Biochemist: What surface does this antibody Fv cover on its target, the DUF4329 domain-containing protein from Dehalococcoides mccartyi?

The target sequence is MEREIGVLICKSHQGRLSAGPPAHGDRDSVKVPVKCPAGTDPVALWHTHPSGSLRLSSTDVQTGKDHQIPYICVSNGKKGSTRCYKIKRD

The starting design is VH: QVQLVQSGAEVKKPGASVKVSCKASGYTFTKYDLHWVRQAPGQGLEWMGEILFQLDYINYNEKFKSRVTMTRDTSTSTVYMELSSLRSEDTAVYYCARSPPGGPFDLWGQGTTVTVSS VL: DIQMTQSPSSLSASVGDRVTITCRASQGIGKKLAWYQQKPGKAPKLLIYSASNLHTGVPSRFSGSGSGTDFTFTISSLQPEDIATYYCQQYNGDPLTFGQGTKLEIK

Co-folded model of the target and the binder:
Amino acid sequence: MEREIGVLICKSHQGRLSAGPPAHGDRDSVKVPVKCPAGTDPVALWHTHPSGSLRLSSTDVQTGKDHQIPYICVSNGKKGSTRCYKIKRD
Amino acid sequence: QVQLVQSGAEVKKPGASVKVSCKASGYTFTKYDLHWVRQAPGQGLEWMGEILFQLDYINYNEKFKSRVTMTRDTSTSTVYMELSSLRSEDTAVYYCARSPPGGPFDLWGQGTTVTVSS
Amino acid sequence: DIQMTQSPSSLSASVGDRVTITCRASQGIGKKLAWYQQKPGKAPKLLIYSASNLHTGVPSRFSGSGSGTDFTFTISSLQPEDIATYYCQQYNGDPLTFGQGTKLEIK
Repeated sequence: MEREIGVLICKSHQGRLSAGPPAHGDRDSVKVPVKCPAGTDPVALWHTHPSGSLRLSSTDVQTGKDHQIPYICVSNGKKGSTRCYKIKRD
Repeated sequence: QVQLVQSGAEVKKPGASVKVSCKASGYTFTKYDLHWVRQAPGQGLEWMGEILFQLDYINYNEKFKSRVTMTRDTSTSTVYMELSSLRSEDTAVYYCARSPPGGPFDLWGQGTTVTVSS
Repeated sequence: DIQMTQSPSSLSASVGDRVTITCRASQGIGKKLAWYQQKPGKAPKLLIYSASNLHTGVPSRFSGSGSGTDFTFTISSLQPEDIATYYCQQYNGDPLTFGQGTKLEIK
């Protein structure tokens, strides 16, 4: 059974990107700890959709809003098939 | 009264443009996405694109991407769809519809008839 | 694009009959499928989402089932007000696509 995988992407003050440890979830959800190392800030939450969809759910959008993450990215496992969405502030 | 109210019917010549409005009321406008769907006379439904309000993203059906522009005005809870370079096959009823992110179309506007004729 | 094929294109049935409409996706869509009812001159109306969940206010004679590529919509006991065209729609992949519709008439 394929499961969602999620990764938090952090950005340093110098603009260097780093990835946090992968989190593993269920077929249709994953909980990624939203905590970046000292000196970095969250910039994106990346995750997979085993269904093959590049669309975000309400839960995906709410997670980005709750943690003030600028981007939520989704991949369906195909090379070059990743879409990133900018989360609009309320 | 949760509703989507669209602008009135339009008659256009080939080559012109049309801009249809869709005004939302009775719900939190920014919590849902809005879609445009058209239906030619006697035909099925065709999705044209969407505005993802909680995301800074507008997603067009590639079939229409060169001719369609979708915009929004959050101060009036209104979205617009403009279709340019009109042809007779663009004669259709144009609907706006809302969805929760990643969800089905749970509310539809009344439709706007656009007729393209010489 | 994910093509949605409905069957049949039209049907005629009597009040009280059990009516079944099928919808097939050209590739797997999980349960990201909705059914809409459209009466002449009116906008479509959501009946079923996530393949089997009844939308609020929809009578219980309507039901849906399926997952992956094959989906079924059922009216357990046809009523006169059910005269309409029915559409399935996938919302798993872009572009969002509808079946060609099934026109239901009462004999």

Structural biologist: It covers a loop carrying Arg55, a helix bearing Ser58, Val61 and Lys65, and a strand and loop running from Arg83 to Lys88. All structures and binding effects here are computed predictions, not measurements. I label binder residues HC or LC for heavy or light chain, numbered sequentially along each; unlabelled residues are the target's.

Biochemist: The first trial is HC Pro101→Ser + LC Asn92→Asp. The proline touches Val61 and hydrogen-bonds to Ser58; the asparagine bonds to Ser53. Do these mutations reduce affinity?

Structural biologist: Yes, predicted affinity falls sharply. No reliable bound arrangement emerges, so contacts cannot tell us which mutation is responsible. The starting sequence remains our working design.

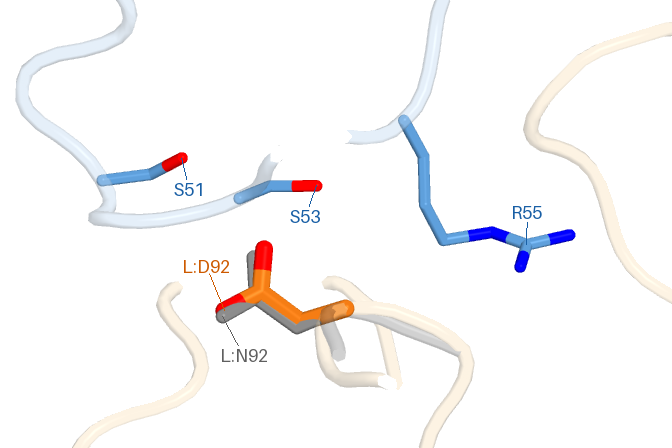
LC Asn92→Asp overlaid on the earlier pose near Ser51, Ser53 and Arg55, with the old side chain gray, the new orange and target residues blue. Dashes in these pictures mark polar contacts in a single prediction; only those that persist from model to model count as bonds in the text.

Biochemist: Does HC Pro101→Leu + LC Tyr91→Asp give better affinity than the working design? It replaces the same proline and a tyrosine that grazes Arg55.

Structural biologist: No, predicted affinity is about equal, so neither is kept. Leucine rests against Ser57, Ser58 and Val61 without proline's hydrogen bonds. HC Tyr57 gains a bond to Arg83, while HC Gln54 loses its helix packing. These changes may cancel.

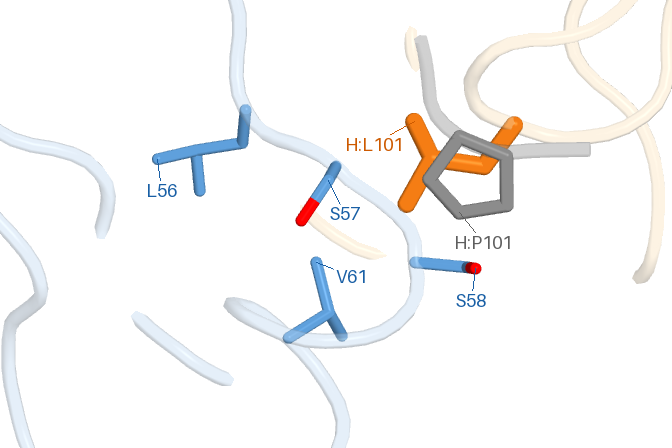
HC Pro101→Leu beside Leu56, Ser57, Ser58 and Val61.

Biochemist: How does HC Asp56→Glu + HC Pro101→Thr compare? The aspartate only brushes Lys88, and the proline sits against Ser58 and Val61.

Structural biologist: It is predicted to bind more tightly and becomes the working design. Glutamate lies against Lys88 and makes a backbone hydrogen bond with Lys86. Threonine touches Ser57 and retains a backbone bond to Ser58, and HC Tyr57 bonds to Arg83. A better fit along the strand may help, though neither mutation can be credited alone.

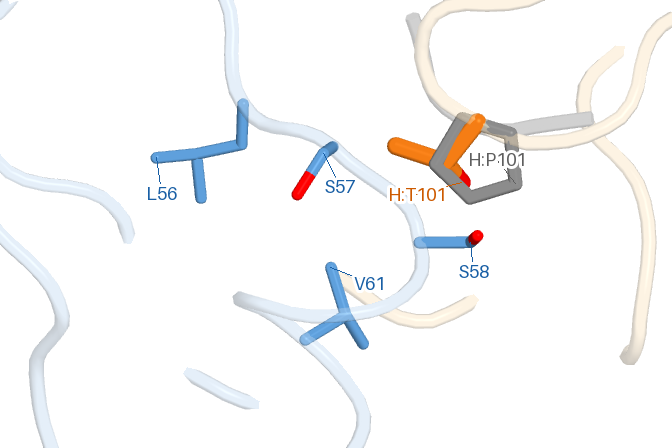
HC Pro101→Thr beside Leu56, Ser57, Ser58 and Val61.

Biochemist: LC Lys31→Ser changes a residue with no lasting target contact. Does it reduce affinity?

Structural biologist: No, computed affinity is essentially unchanged. Serine also makes no lasting contact, which probably explains it. We retain lysine.

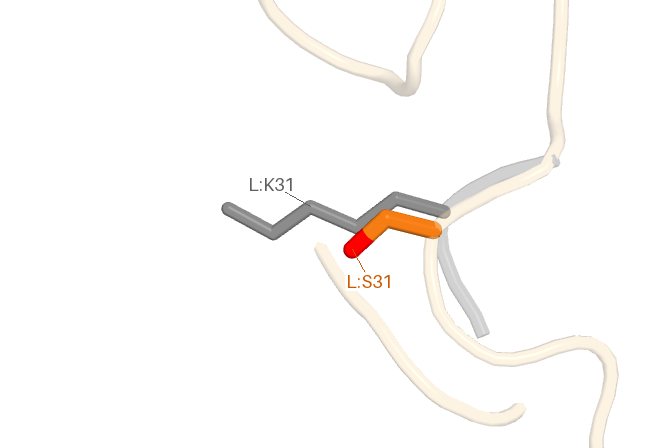
LC Lys31→Ser, with no target residue near enough to draw.

Biochemist: Does LC Gly30→Asp + LC Gly93→Ser improve affinity? The first glycine has no stable target partner; the second skims Arg55.

Structural biologist: No, expected affinity is about equal, and the pair is set aside. Aspartate forms a salt bridge with Arg27, while serine still skims Arg55. The bridge may only repay the cost of taking water away from its charges.

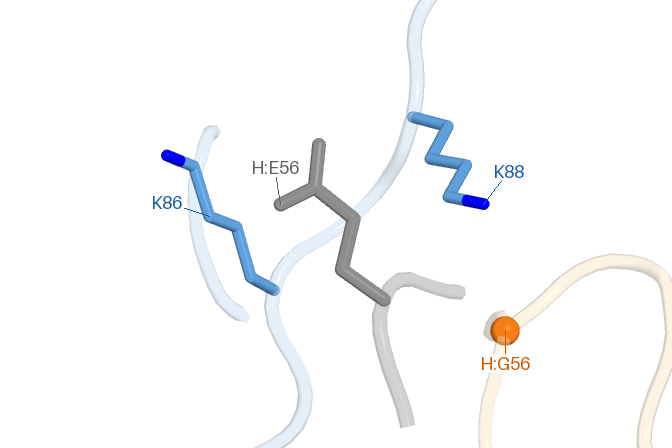
HC Glu56→Gly near Lys86 and Lys88.

Biochemist: Before that pair in the order of trials comes HC Glu56→Gly + LC Leu96→Trp, made on the same working design. The glutamate engages Lys86 and Lys88, and the leucine rests on Arg55. How does it bind?

Structural biologist: Far more weakly in the prediction, with no dependable pose. Glycine may loosen the loop, or tryptophan may crowd Arg55. Neither is kept.

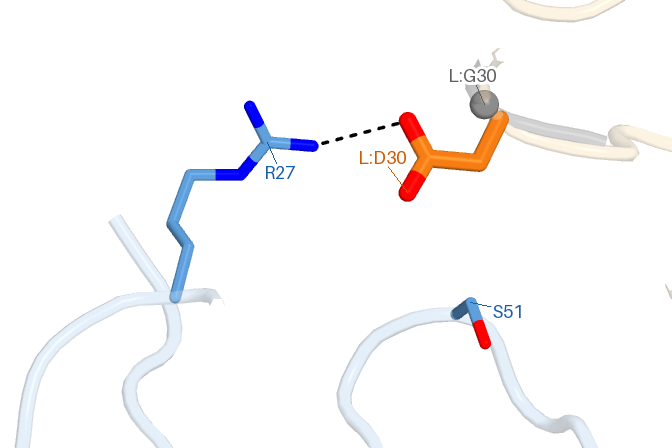
LC Gly30→Asp near Arg27 and Ser51.

Biochemist: HC Gln54→Ile replaces a residue that lies against Val61 and Lys65 and shares a backbone bond with Lys88. Does affinity drop?

Structural biologist: Yes, predicted affinity drops, so glutamine stays. Isoleucine keeps the backbone bond but loses the helix contacts, and other binder contacts with Ile87, Lys86 and Ser57 go too. Glutamine's longer, flexible side chain probably reaches the helix more easily.

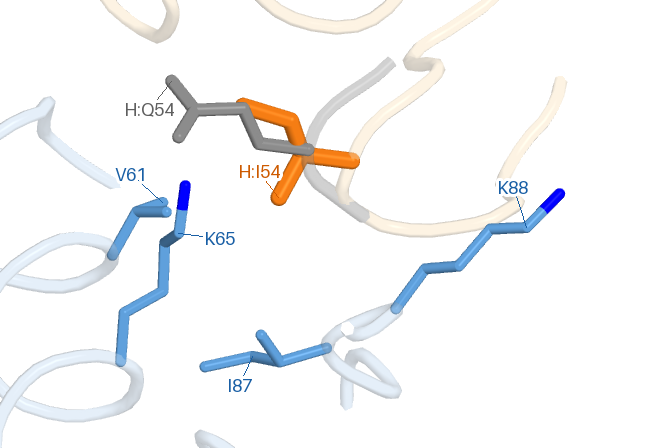
HC Gln54→Ile among Val61, Lys65, Ile87 and Lys88.

Biochemist: In HC Phe53→Glu + HC Leu55→Tyr, the phenylalanine hardly reaches Lys88, while the leucine nestles among Leu56, Val61, Tyr85 and Ile87. Is affinity better?

Structural biologist: No, it is modelled as about equal, so the working design stands. Glutamate gains a salt bridge and hydrogen bond with Lys88, and tyrosine adds contacts with Ile72 and Lys86. However, HC Gln54 leaves Val61, and HC Thr101 trades Ser57 and Ser58 for Leu56 and Val61, perhaps offsetting the gains.

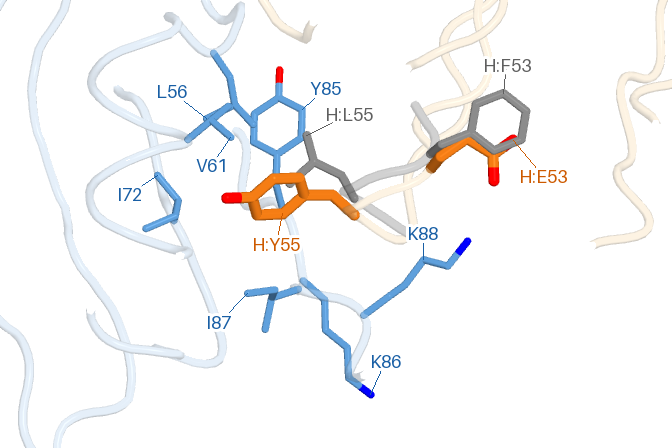
HC Phe53→Glu + HC Leu55→Tyr with Val61, Ile72, Tyr85 and Lys88.

Biochemist: Describe the binding of HC Gln54→Gly + HC Glu56→Asp. It replaces the glutamine on the helix and the glutamate bonded to Lys86.

Structural biologist: Predicted binding is weaker, so both are dropped. Glycine scarcely reaches Val61, Lys65 or Lys88. Aspartate makes a salt bridge with Lys88 but lacks the Lys86 backbone bond. Losing the helix packing may again be costly, though both mutations could contribute.

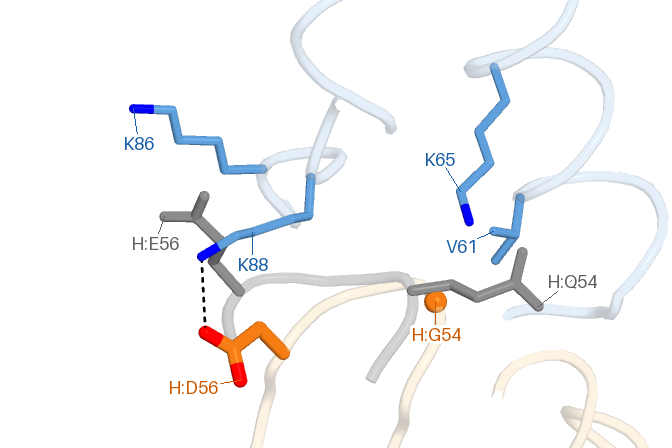
HC Gln54→Gly + HC Glu56→Asp near Val61, Lys65, Lys86 and Lys88.

Biochemist: HC Leu55→Trp + HC Thr101→Tyr replaces the leucine in the hydrophobic patch around Val61 and the threonine against Ser57 and Ser58. Does that reduce affinity?

Structural biologist: Yes, the predicted loss is large, and neither is kept. There is no trustworthy pose to inspect, but two bulky rings may be too much for this shared surface.

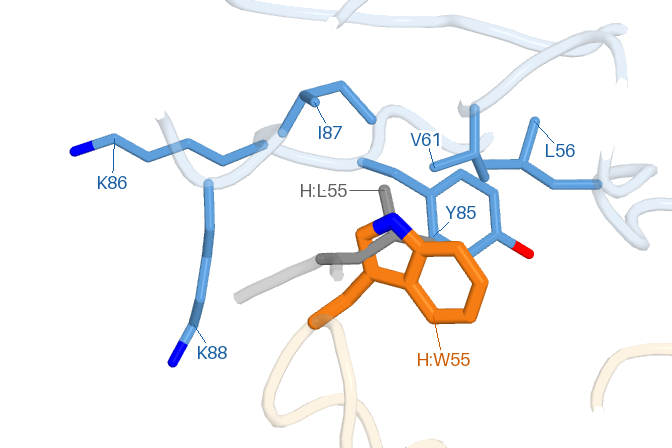
HC Leu55→Trp near Leu56, Val61, Tyr85 and Ile87.

Biochemist: Does LC Tyr91→Lys + LC Asn92→Ser improve affinity? The tyrosine grazes Arg55, and the asparagine's backbone bonds to Ser53.

Structural biologist: No, computed affinity is poorer, so we discard it. Serine preserves the bond, but lysine puts a positive charge near Arg55, and heavy-chain contacts with Ile87 and Lys86 disappear. Repulsion is plausible, especially since the earlier pair with aspartate there is tolerated.

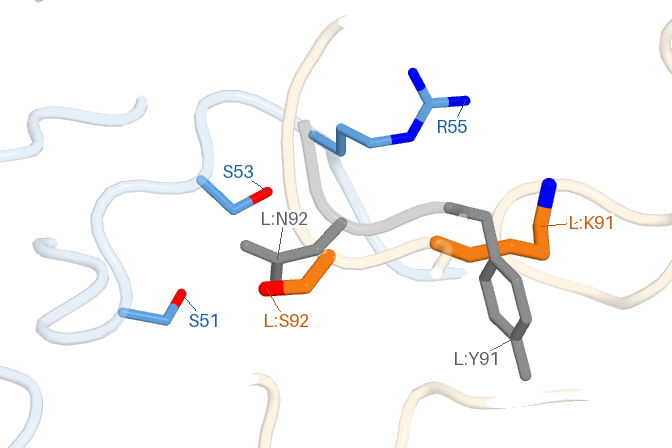
LC Tyr91→Lys + LC Asn92→Ser beside Ser51, Ser53 and Arg55.

Biochemist: How does HC Leu55→Tyr + LC Asp94→Glu compare? The leucine occupies the hydrophobic patch, and the aspartate forms salt bridges with Arg55 and Arg83.

Structural biologist: It is expected to bind more weakly and is not adopted. Both bridges survive. Tyrosine again reaches Ile72 and Lys86, while HC Gln54 loses Val61 and HC Thr101 loses its Ser58 bond. The earlier tyrosine variant shifts similarly without a net penalty, so the partner mutations probably make the difference.

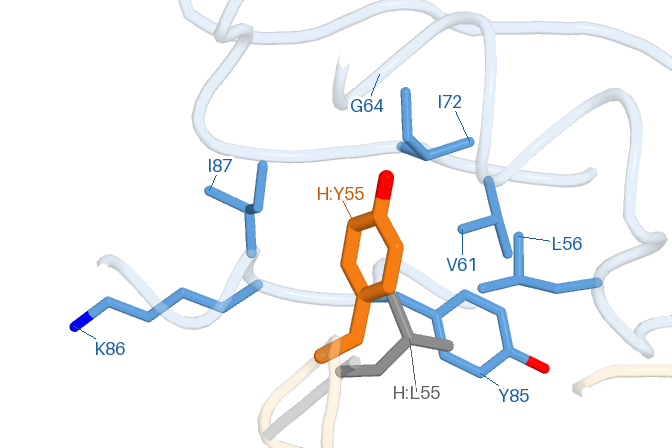
HC Leu55→Tyr among Leu56, Val61, Ile72, Tyr85 and Ile87.

Biochemist: Does LC Gly93→Ser alone, at the glycine skimming Arg55, reduce affinity?

Structural biologist: No, predicted affinity stays about level. Serine only brushes Ser53 and Arg55, apparently too lightly to matter. Glycine remains.

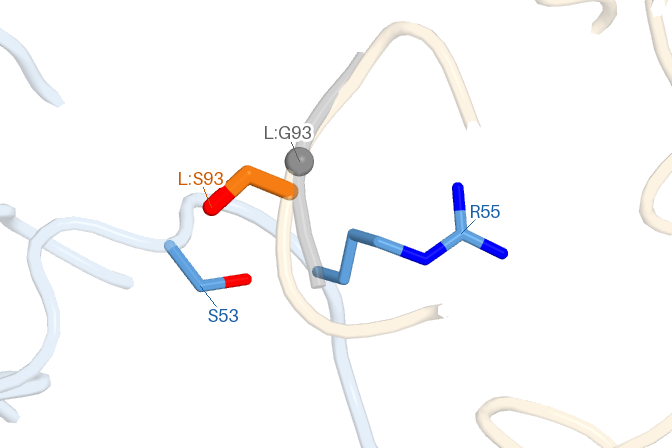
LC Gly93→Ser near Ser53 and Arg55.

Biochemist: HC Gly102→Ile + LC Leu96→Asp changes a glycine lightly touching Leu56 and the leucine against Arg55. Is affinity better?

Structural biologist: No, predicted affinity is far poorer, with no convincing pose, so both are discarded. Isoleucine may crowd the loop, or the leucine's packing may be important; the pair cannot separate these explanations.

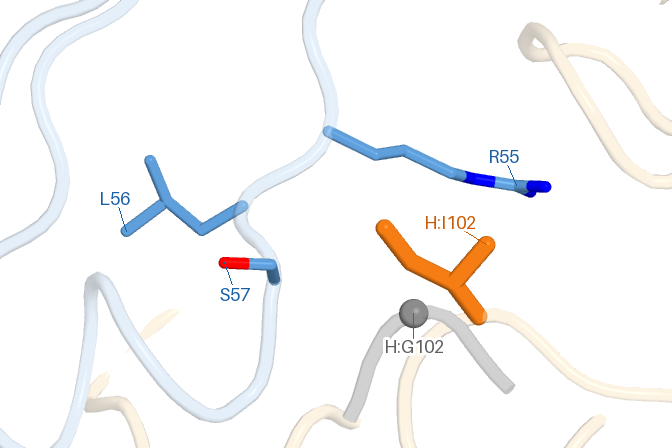
HC Gly102→Ile beside Arg55, Leu56 and Ser57.

Biochemist: How does HC Phe53→Met + LC Gly30→Asp bind relative to the working design? The phenylalanine just reaches Lys88, and the glycine has no lasting contact.

Structural biologist: It is predicted to bind more tightly, and both mutations join the working design. Methionine still only grazes Lys88. Aspartate bridges to Arg27 and touches Ser51, though it approaches the like-charged Asp28. HC Arg72 gains packing against Lys88, and HC Thr101 against Leu56. Since the aspartate brings no gain in its earlier pairing, methionine or the combination may matter, but methionine's own contacts don't explain how.

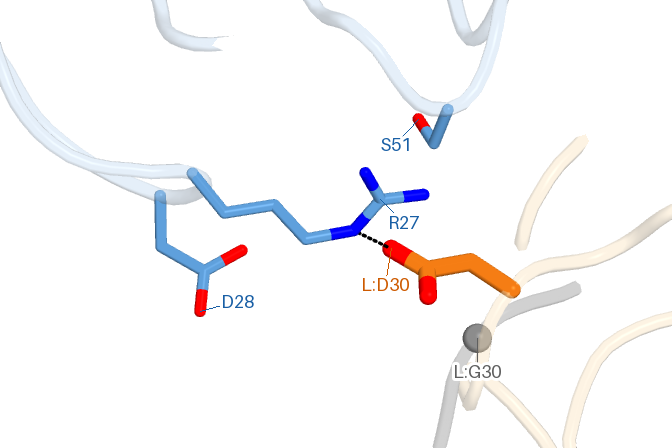
LC Gly30→Asp with Arg27, Asp28 and Ser51.

Biochemist: Take HC Glu50→Asp + HC Glu56→Lys. The first glutamate pairs with Arg55; the second touches Lys88 and now has both a salt bridge and a backbone bond with Lys86. Does affinity fall?

Structural biologist: Yes, steeply in the prediction, so both glutamates stay. Aspartate keeps the Arg55 bridge, but lysine retains only the Lys88 contact. HC Gln54 loses its backbone bond to Lys88, although new hydrogen bonds appear elsewhere. A positive residue beside two target lysines is a likely problem, but shortening the other glutamate could also contribute.

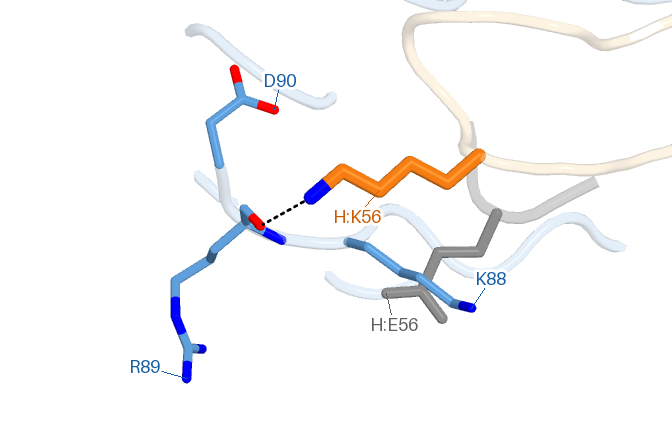
HC Glu56→Lys near Lys88, Arg89 and Asp90, with the old binder overlaid on the new pose.

Biochemist: Does HC Leu55→Ala give better affinity? That leucine still contacts Leu56, Val61, Tyr85 and Ile87.

Structural biologist: Yes, predicted affinity is better, and alanine is kept. It touches only Ile87, so its own contacts don't explain the gain. Elsewhere, HC Arg72 stops resting against Lys88, and LC Asp30 is no longer close to Asp28. A smaller side chain may let the surrounding loops settle more comfortably.

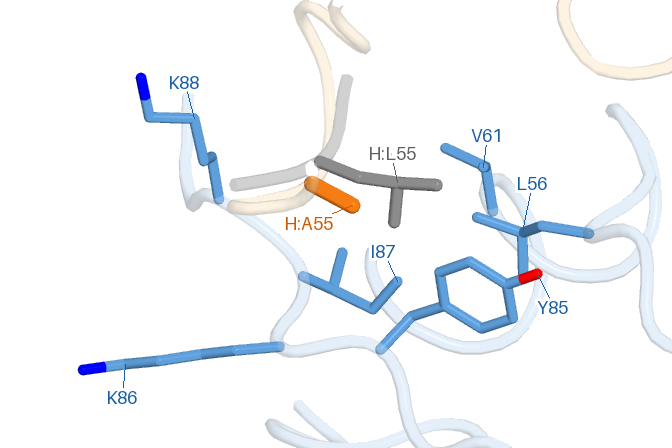
HC Leu55→Ala near Leu56, Val61, Tyr85 and Ile87.

Biochemist: Which design is best overall?

Structural biologist: The one carrying HC Phe53→Met + HC Leu55→Ala + HC Asp56→Glu + HC Pro101→Thr + LC Gly30→Asp. It is predicted to bind far more tightly than the start, with moderate confidence in the modelled interface.

Its sequence is VH: QVQLVQSGAEVKKPGASVKVSCKASGYTFTKYDLHWVRQAPGQGLEWMGEILMQAEYINYNEKFKSRVTMTRDTSTSTVYMELSSLRSEDTAVYYCARSPTGGPFDLWGQGTTVTVSS VL: DIQMTQSPSSLSASVGDRVTITCRASQGIDKKLAWYQQKPGKAPKLLIYSASNLHTGVPSRFSGSGSGTDFTFTISSLQPEDIATYYCQQYNGDPLTFGQGTKLEIK

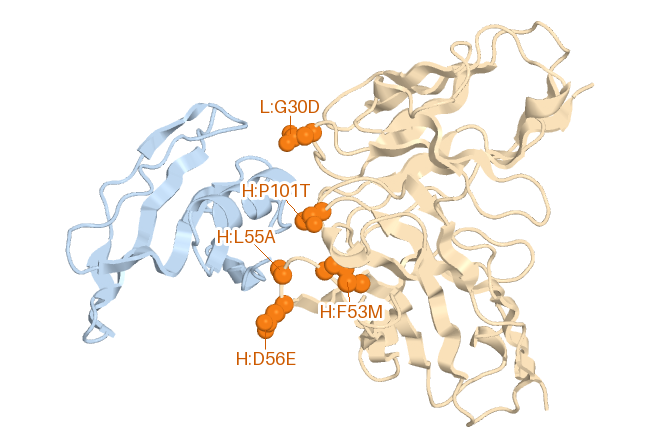
The final complex, with the target pale blue, the binder pale orange and side chains that differ from the start as orange spheres.

Biochemist: What does this target want from a binder?

Structural biologist: The predictions favor acidic residues facing its basic surface: HC Glu50 at Arg55, LC Asp94 at Arg55 and Arg83, LC Asp30 at Arg27, and HC Glu56 alongside Lys86 and Lys88. An extra salt bridge does not guarantee a gain, however.

They also favor glutamine at HC 54, reaching the helix while its backbone bonds to Lys88, and small alanine at HC 55. Single mutations support those two choices. Less directly supported are compact HC Thr101 at Ser58, flexible HC Met53, aromatic HC Tyr57 against Arg83 and Tyr85, and hydrophobic LC Leu96 against Arg55.

Paired mutations suggest avoiding positive charge at HC 56 or LC 91, large rings at HC 55 and HC 101 together, and replacement of LC Leu96 or HC Gly102. Overall, the predictions favor side chains that fit and preserve the backbone hydrogen bonds over those that simply touch more of the target.